# Stepwise mutation of a minibinder against a mycobacterial acyl carrier protein

Target, an acyl carrier protein from Mycobacteriaceae: MDETQSNSNLPEGTQPAGAPAPRPDLTVAEMREWLRKAVATATSQSPDAIDETTPLIELGLSSRDAVAMASDIEDLTGVTLTATVLFRHPTIESLATVIIEGEPEPPSTDDEDWSRTAT

Starting binder, 67 residues: SKNELSKEILKRMIIDFALDFLEEYGGGASEVVAEILELLSSSDDDEESLDRAFQILKSLYRKIRKN

Predicted structure:
Amino acid sequence: MDETQSNSNLPEGTQPAGAPAPRPDLTVAEMREWLRKAVATATSQSPDAIDETTPLIELGLSSRDAVAMASDIEDLTGVTLTATVLFRHPTIESLATVIIEGEPEPPSTDDEDWSRTAT
Amino acid sequence: SKNELSKEILKRMIIDFALDFLEEYGGGASEVVAEILELLSSSDDDEESLDRAFQILKSLYRKIRKN
């Protein structure tokens, strides 16, 4: 027989159905500040001493603190941090951008500028 | 290659955490730590193994933090 006759409405399904809360209204600048402060606390340094352009895993974090930060970021934003993401976006500046805005468009395409290298 | 340098640093960080955790927690953590060390003891240093080991560490930290 047909399966098309029922119109049971489930209005509760329009609410978030037990999914984790979406990330808060964080900006890239706020995420960068969060990361800078977290690294400073974990390394017992001033936030001003933290170089946003140095890879995170080179900033002197203990392994426990690095794992803690990754877990806290996931709780705060819902974004899963993997080793691959850290390899591609290893600095506070780049990681904050990826967490908030998603993967950026590649900056260069060899196909587009092939003619300049053809001499 | 800069990817190889970053992988080496991350691998050492994961191993250091696993060994610290084993010393602090002992037998309750030994299966988790052995899995991490096995993932990382292959000579491949591939990103999948590093990703998996890192996820295991994060899961372990979350359990500890809840206590």

The site is mostly helical. Target Ile57, Ala66, Val67, Ala70, Ala83, Leu86 and Phe87 form a nonpolar surface, bordered by polar residues including Ser63, Thr84 and the acidic Asp72, Glu74 and Asp75. The binder approaches mainly through helices 1 and 3.

All structures and binding outcomes here are computed, not measured. Each step mutates the best binder so far, called the reference. Target residues are labelled as such, and all others belong to the binder.

## The nonpolar surface and its borders

Step 1 introduces p.Leu10Ile and p.Phe17Trp in helix 1. Leu10 rests on target Ala83, while Phe17 lies against target Ser63 and Arg64, with a backbone hydrogen bond to the serine. The variant comes out ahead in the prediction and becomes the reference. Ile10 adds target Phe87, Trp17 spans target Ser63, Ala66 and Val67, and Asp20 now hydrogen-bonds to that serine. The larger ring and reshaped aliphatic side chain may together cover the nonpolar surface better.

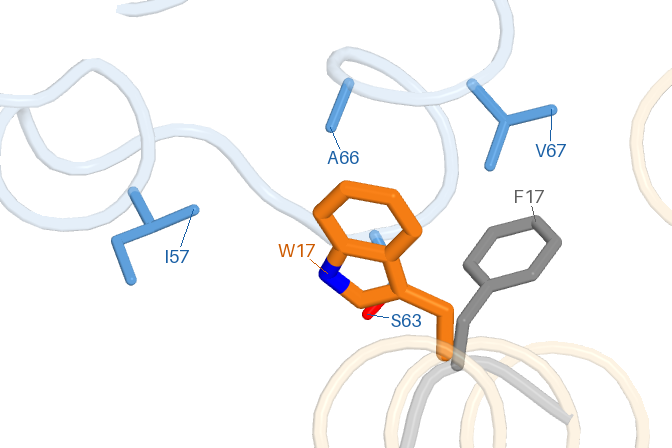
The p.Phe17Trp mutation near target Ser63, Ala66 and Val67, with the old side chain in gray, the new in orange and target residues in blue. Only one of the repeated predictions is pictured each time, with dashes for its possible hydrogen bonds; the text follows the consensus of the predictions, so the two can differ.

Step 2 pairs p.Leu5Met, at a loop position without steady target contact, with p.Tyr61Leu, where the tyrosine covers target Val67, Ala68 and Ser71. The prediction is essentially level, so the reference stands. Met5 also finds no lasting partner, and Leu61 trades target Ser71 for Arg64. Leucine seems able to supply the packing on target Val67 and Ala68.

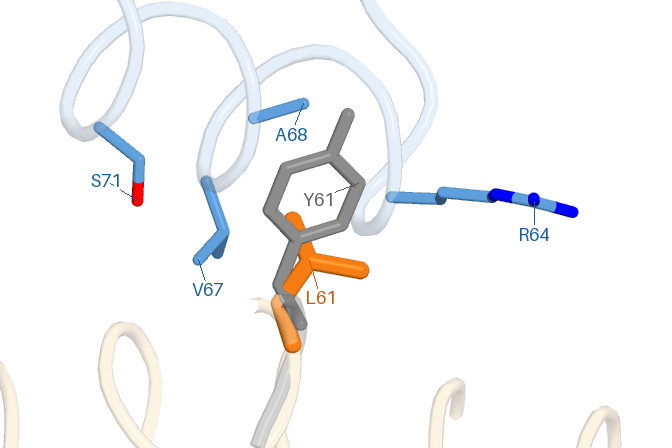
The p.Tyr61Leu mutation with target Arg64, Val67, Ala68 and Ser71.

Step 3 combines p.Lys7Asn, p.Met13Phe and p.Asp51Asn. Lys7 has no steady contact, and Met13 grazes target Ile57. Asp51 sits against target Thr82 and hydrogen-bonds to the backbone of target Ala83 and Thr84, and to the Thr84 side chain. The result is a better predicted binder and is carried forward. Asn7 remains free, Phe13 packs against target Ile57 and Phe87, and Asn51 keeps the hydrogen bonds. Fuller aromatic packing and the loss of a charge in a closely fitted position are both plausible contributors.

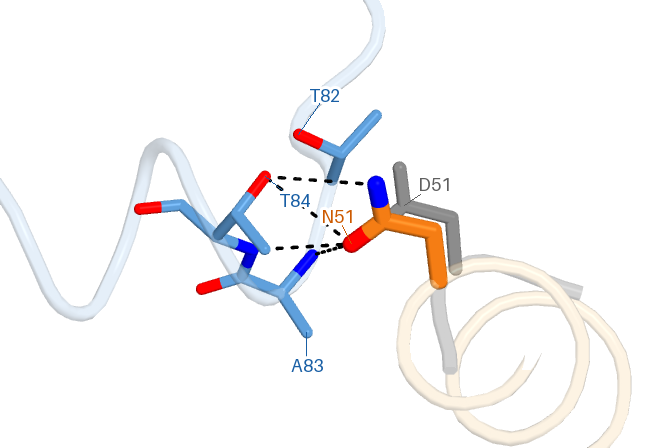
The p.Asp51Asn mutation with target Thr82, Ala83 and Thr84.

Step 4 makes p.Tyr25Glu, p.Glu47Met and p.Glu48Asp. Tyr25 brushes target Arg64, Glu47 lies on target Thr84 and forms a salt bridge with target Arg88, and Glu48 has no stable partner. This variant comes out behind in the prediction and is dropped. Positions 25 and 48 change little in contacts, but Met47, which touches target Ala83 and Thr84, cannot make the salt bridge. That loss, along with the hydrogen bond from Asp20 to target Ser63, may explain the decline.

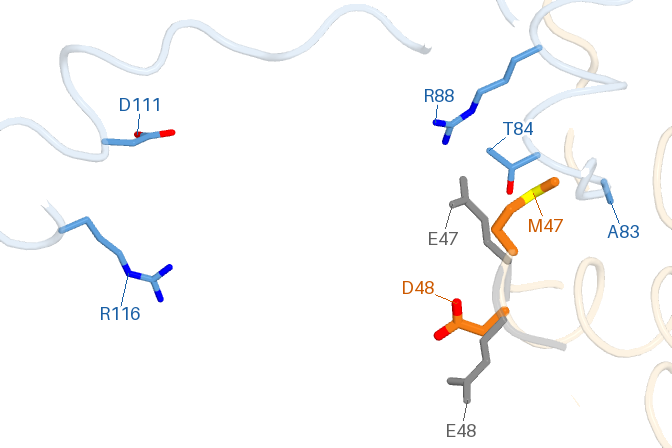
The p.Glu47Met and p.Glu48Asp mutations, with target residues including Ala83, Thr84 and Arg88.

Step 5 tests p.Ile10Leu, p.Glu47Asp and p.Phe54Tyr. Ile10 contacts target Thr84 and Phe87, Glu47 pairs with target Arg88, and Phe54 nestles among target Ala70, Thr82, Ala83 and Leu86. The variant is a far poorer predicted binder and is discarded. Its placement on the target is too uncertain to read contacts from. A hydroxyl in a largely nonpolar pocket, a shorter acid or altered branching at position 10 could each be responsible.

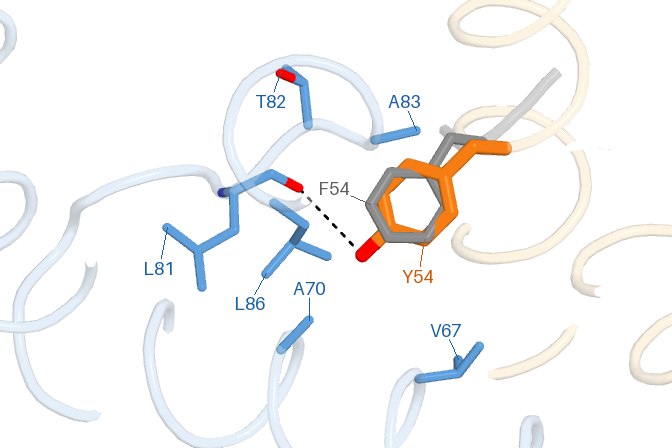
The p.Phe54Tyr mutation, with target residues including Ala70, Thr82, Ala83 and Leu86.

## The binder's N-terminal loop and periphery

Step 6 applies p.Leu5Met and p.Gly28Arg to two residues that make no steady target contact. The pair comes out ahead in the prediction and is kept. Met5 now reaches target Phe87, while Arg28 in helix 2 stays off the interface. The added nonpolar contact may help, but Met5 brought neither contact nor gain in step 2, so it cannot take the credit alone.

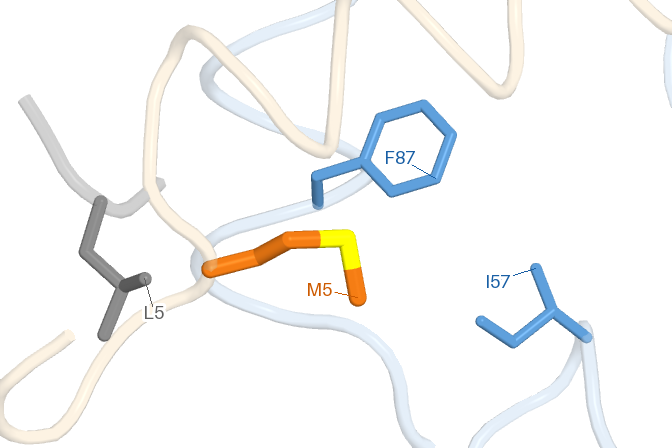
The p.Leu5Met mutation with target Ile57 and Phe87.

Step 7 brings p.Lys2Pro, p.Leu19Tyr and p.Ser42Glu, all at positions lacking a stable target partner. A better predicted binder results and becomes the reference. None of the new side chains engages the target, although Trp17 regains contact with target Val67. The contacts do little to explain the gain, which may be indirect.

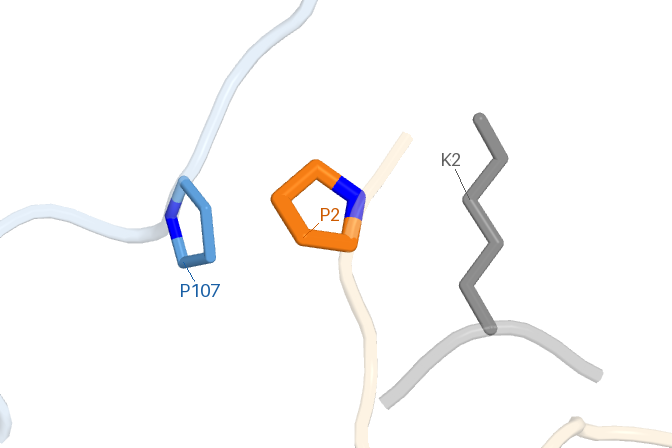
The p.Lys2Pro mutation with target Pro107.

Step 8 joins p.Gly27Lys, away from the interface, to p.Tyr61Leu, again replacing the ring over target Val67, Ala68 and Ser71. The variant draws level in the prediction and is not retained. Lys27 makes no steady contact, and Leu61 holds target Val67 and Ala68. As in step 2, Arg65 loses its salt bridge to target Asp75 without evident net cost.

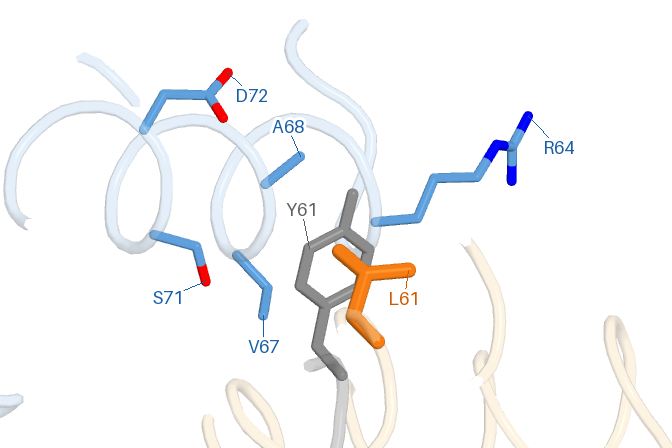
The p.Tyr61Leu mutation, with target residues including Val67, Ala68 and Ser71.

Step 9 introduces p.Asn3Pro and p.Gln55Arg. Asn3 skims target Arg88, and Gln55 has no lasting contact. Predicted binding is about unchanged, and so is the reference. Neither new residue engages the target, which fits a neutral result, though Lys58 does slip off target Ala70.

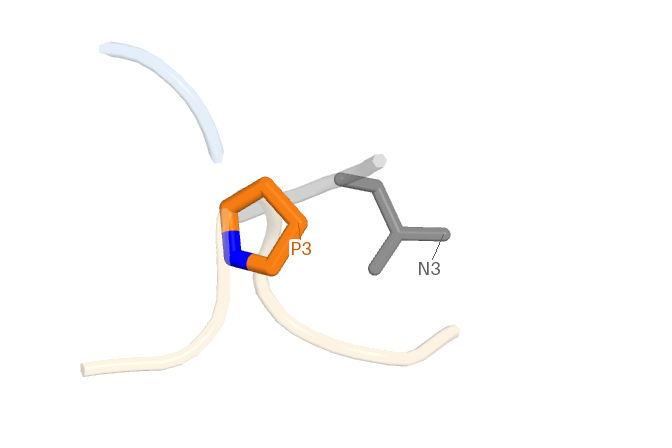
The p.Asn3Pro mutation, with no target residue near enough to be drawn.

## Helix 3 along target Val67 and Thr82 to Thr84

Step 10 couples p.Leu50Ile with p.Tyr61Leu. Leu50 only grazes target Ala83, and Tyr61 still covers target Val67, Ala68 and Ser71. This combination comes out ahead in the prediction, and both mutations are carried forward. Ile50 remains marginal and Leu61 packs as in step 8. Ile14 gains target Ala83, while a few helix 3 contacts lapse. Since Leu61 accompanied two level results, a subtle repacking around Ile50 is a possible cause, though it is not tested alone.

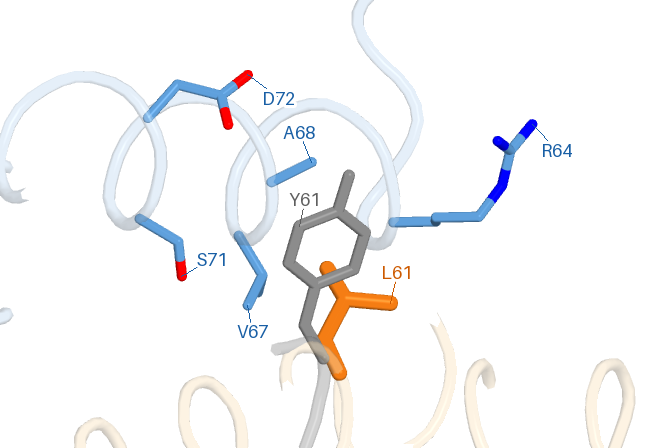
The p.Tyr61Leu mutation, with target residues including Arg64, Val67 and Ala68.

Step 11 makes p.Ile50Phe and p.Asn51Leu. Ile50 lightly touches target Ala83, while Asn51 packs against target Thr82 and Thr84 and hydrogen-bonds to target Ala83 and Thr84. The variant falls far behind in the prediction and is set aside. Phe50 merely brushes target Thr84, and Leu51 retains only target Thr82. Leucine resembles asparagine in size but has no side-chain hydrogen-bonding groups, a likely source of the loss. Met5 and Trp17 also leave target Phe87.

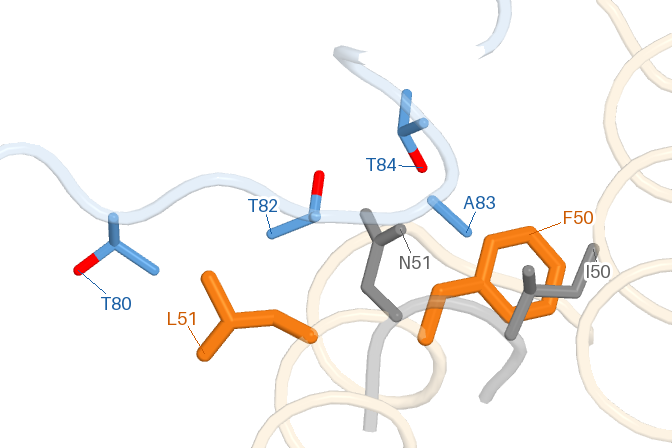
The p.Asn51Leu and p.Ile50Phe mutations with target Thr80, Thr82, Ala83 and Thr84.

Step 12 tests p.Gln55Ser and p.Leu61Val. Gln55 just reaches target Thr80, and Leu61 rests on target Val67 and Ala68. The variant is neither a better nor a poorer predicted binder, so the reference holds. Ser55 has no steady contact, and Val61 keeps both partners. Position 61 apparently accepts nonpolar side chains of several sizes.

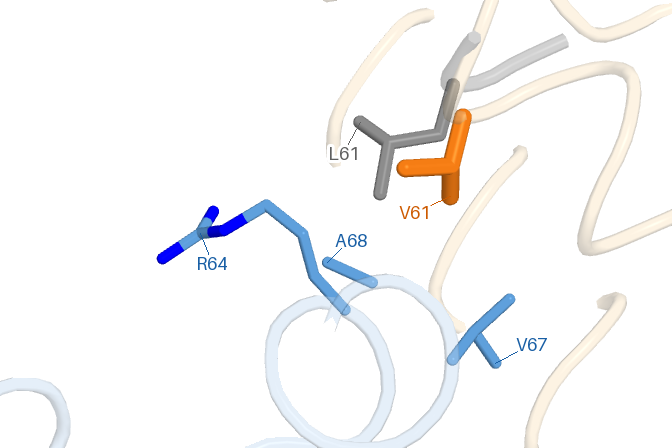
The p.Leu61Val mutation with target Arg64, Val67 and Ala68.

Step 13 restores three starting residues through p.Ile10Leu, p.Asn51Asp and p.Leu61Tyr. Ile10 lies on target Thr84 and Phe87, Asn51 grips target Thr82 to Thr84, and Leu61 covers target Val67 and Ala68. The outcome is a much poorer predicted binder, which is dropped. All three replacements keep those contacts, and Tyr61 adds target Arg64, but Met5 loses target Phe87 and Ile14 loses target Ala83. These changes explain little of so large a drop. Position 61 has been tolerant, which casts suspicion on the shape of Leu10 or the charge of Asp51.

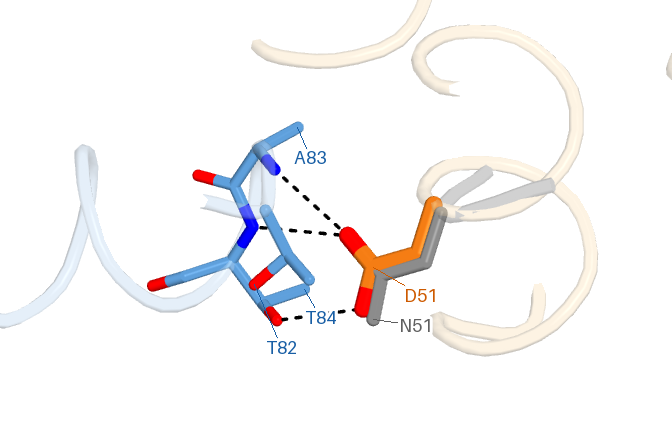
The p.Asn51Asp mutation with target Thr82, Ala83 and Thr84.

## The charged rim and neighbouring contacts

Step 14 introduces p.Glu24Ser and p.Arg62Glu. Glu24 forms a salt bridge with target Arg64. Arg62 forms salt bridges with target Glu74 and Asp75 and hydrogen-bonds to the backbone of target Ser71. The variant comes out ahead in the prediction and becomes the reference. Ser24 has no steady contact, and Glu62 hydrogen-bonds to target Ser71 while sitting near the like charge of target Glu74. Charge pairing does not explain this result. Exposed salt bridges often contribute little, and new packing of Tyr25 on target Arg64 and Phe54 on target Leu86 may outweigh them.

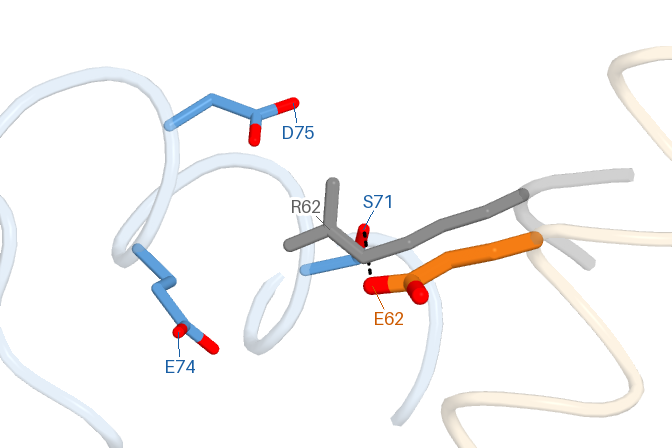
The p.Arg62Glu mutation with target Ser71, Glu74 and Asp75.

Step 15 combines p.Leu57Tyr, where the leucine skims target Val67, with p.Glu62Arg, which replaces the glutamate bonded to target Ser71. The prediction puts this variant far behind, and it is discarded. Tyr57 packs on target Val67, and Arg62 recovers the salt bridges to target Glu74 and Asp75. However, Ile14, Trp17 and Phe21 lose target Ala83, Leu86 and Val67, respectively. The bulky tyrosine may displace helix 1, although its effect cannot be separated from the arginine's.

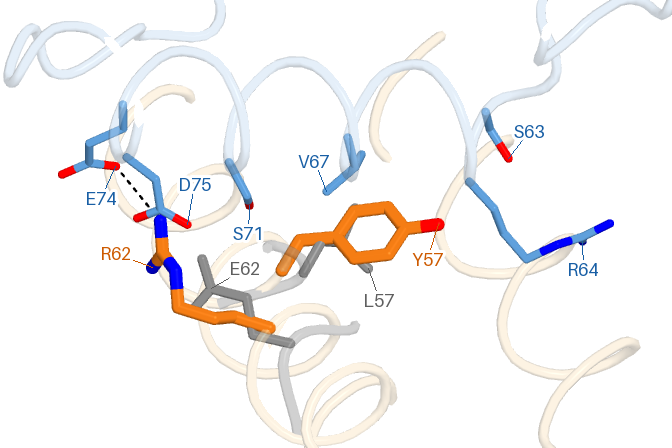
The p.Glu62Arg and p.Leu57Tyr mutations, with target residues including Val67, Ser71, Glu74 and Asp75.

Step 16 makes p.Glu47Ala and p.Asn51Ser, replacing the partner of target Arg88 and the side chain that hydrogen-bonds to target Ala83 and Thr84. This is a poorer predicted binder and is not kept. Ala47 only grazes target Thr84, and Ser51 only grazes target Thr82. Alanine has no charge for the salt bridge, and serine is probably too short for the hydrogen bonds.

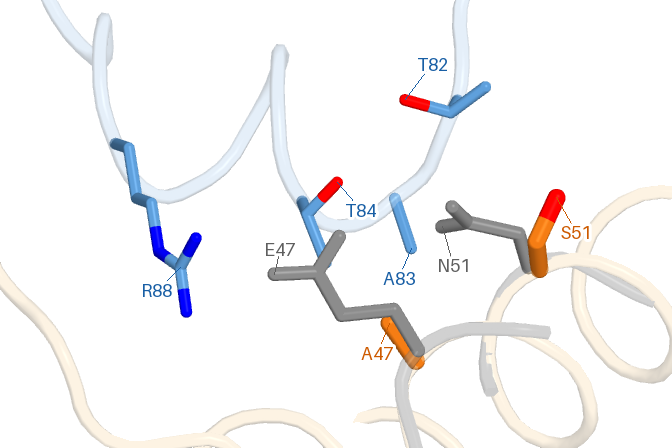
The p.Asn51Ser and p.Glu47Ala mutations with target Thr82, Ala83, Thr84 and Arg88.

Step 17 pairs p.Phe13Met with p.Arg65Pro. Phe13 lies across target Ile57 and Phe87, and Arg65 forms a salt bridge with target Asp72. The variant comes out behind in the prediction, leaving the reference in place. Met13 keeps only target Phe87, and Pro65 has no steady contact. Reduced packing, the missing salt bridge and proline's tendency to disrupt a helix may all contribute.

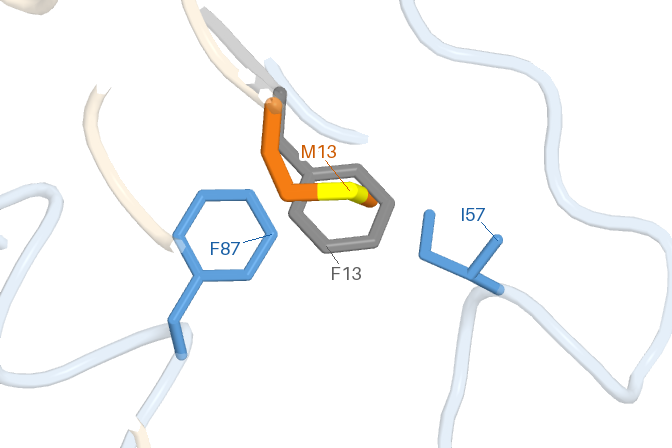
The p.Phe13Met mutation with target Ile57 and Phe87.

## The whole interface

The best design is the reference from step 14, which carries the mutations of steps 1, 3, 6, 7, 10 and 14. It is a far better predicted binder than the start, and its interface is modelled with confidence.

Final binder: SPNEMSNEIIKRFIIDWAYDFLESYGGRASEVVAEILELLSESDDDEESINRAFQILKSLLEKIRKN

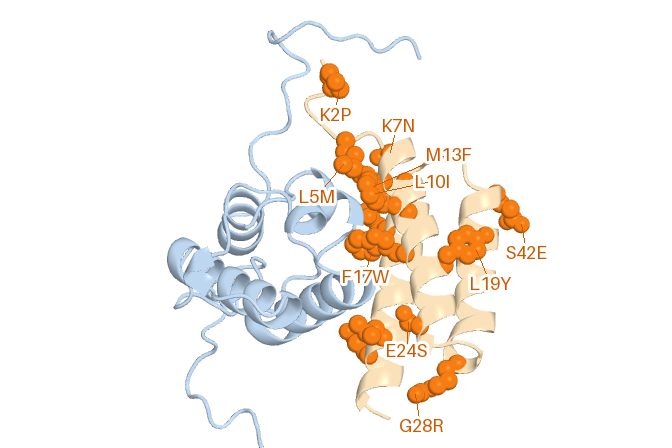
The final complex, with the target in pale blue, the binder in pale orange and side chains that differ from the start as orange spheres.

Because every step changes several residues, single-position preferences remain inferences. The predictions favor broad nonpolar coverage of the target from Ile57 through Val67 to Phe87. Binder Phe13, Trp17, Phe21 and Phe54 supply the aromatic rings, supported by Met5, Ile10 and Ile14. Position 61 appears content with leucine, valine or tyrosine.

At the polar borders, the predictions favor a neutral amide at binder position 51, hydrogen-bonded to target Ala83 and Thr84, and a glutamate at position 47 that reaches target Arg88. Binder Asp20 and Glu62 hydrogen-bond to target Ser63 and Ser71, respectively, while Lys58 and Arg65 pair with target Glu74 and Asp72.

The predictions disfavor variants that replace Asn51 or Glu47, or return position 10 to leucine. Added bulk at position 50 or 57, tyrosine at 54, and methionine at 13 with proline at 65 also accompany losses. Extra salt bridges to the target's acidic rim do not reliably improve predicted binding, and appear a poor trade for close nonpolar packing.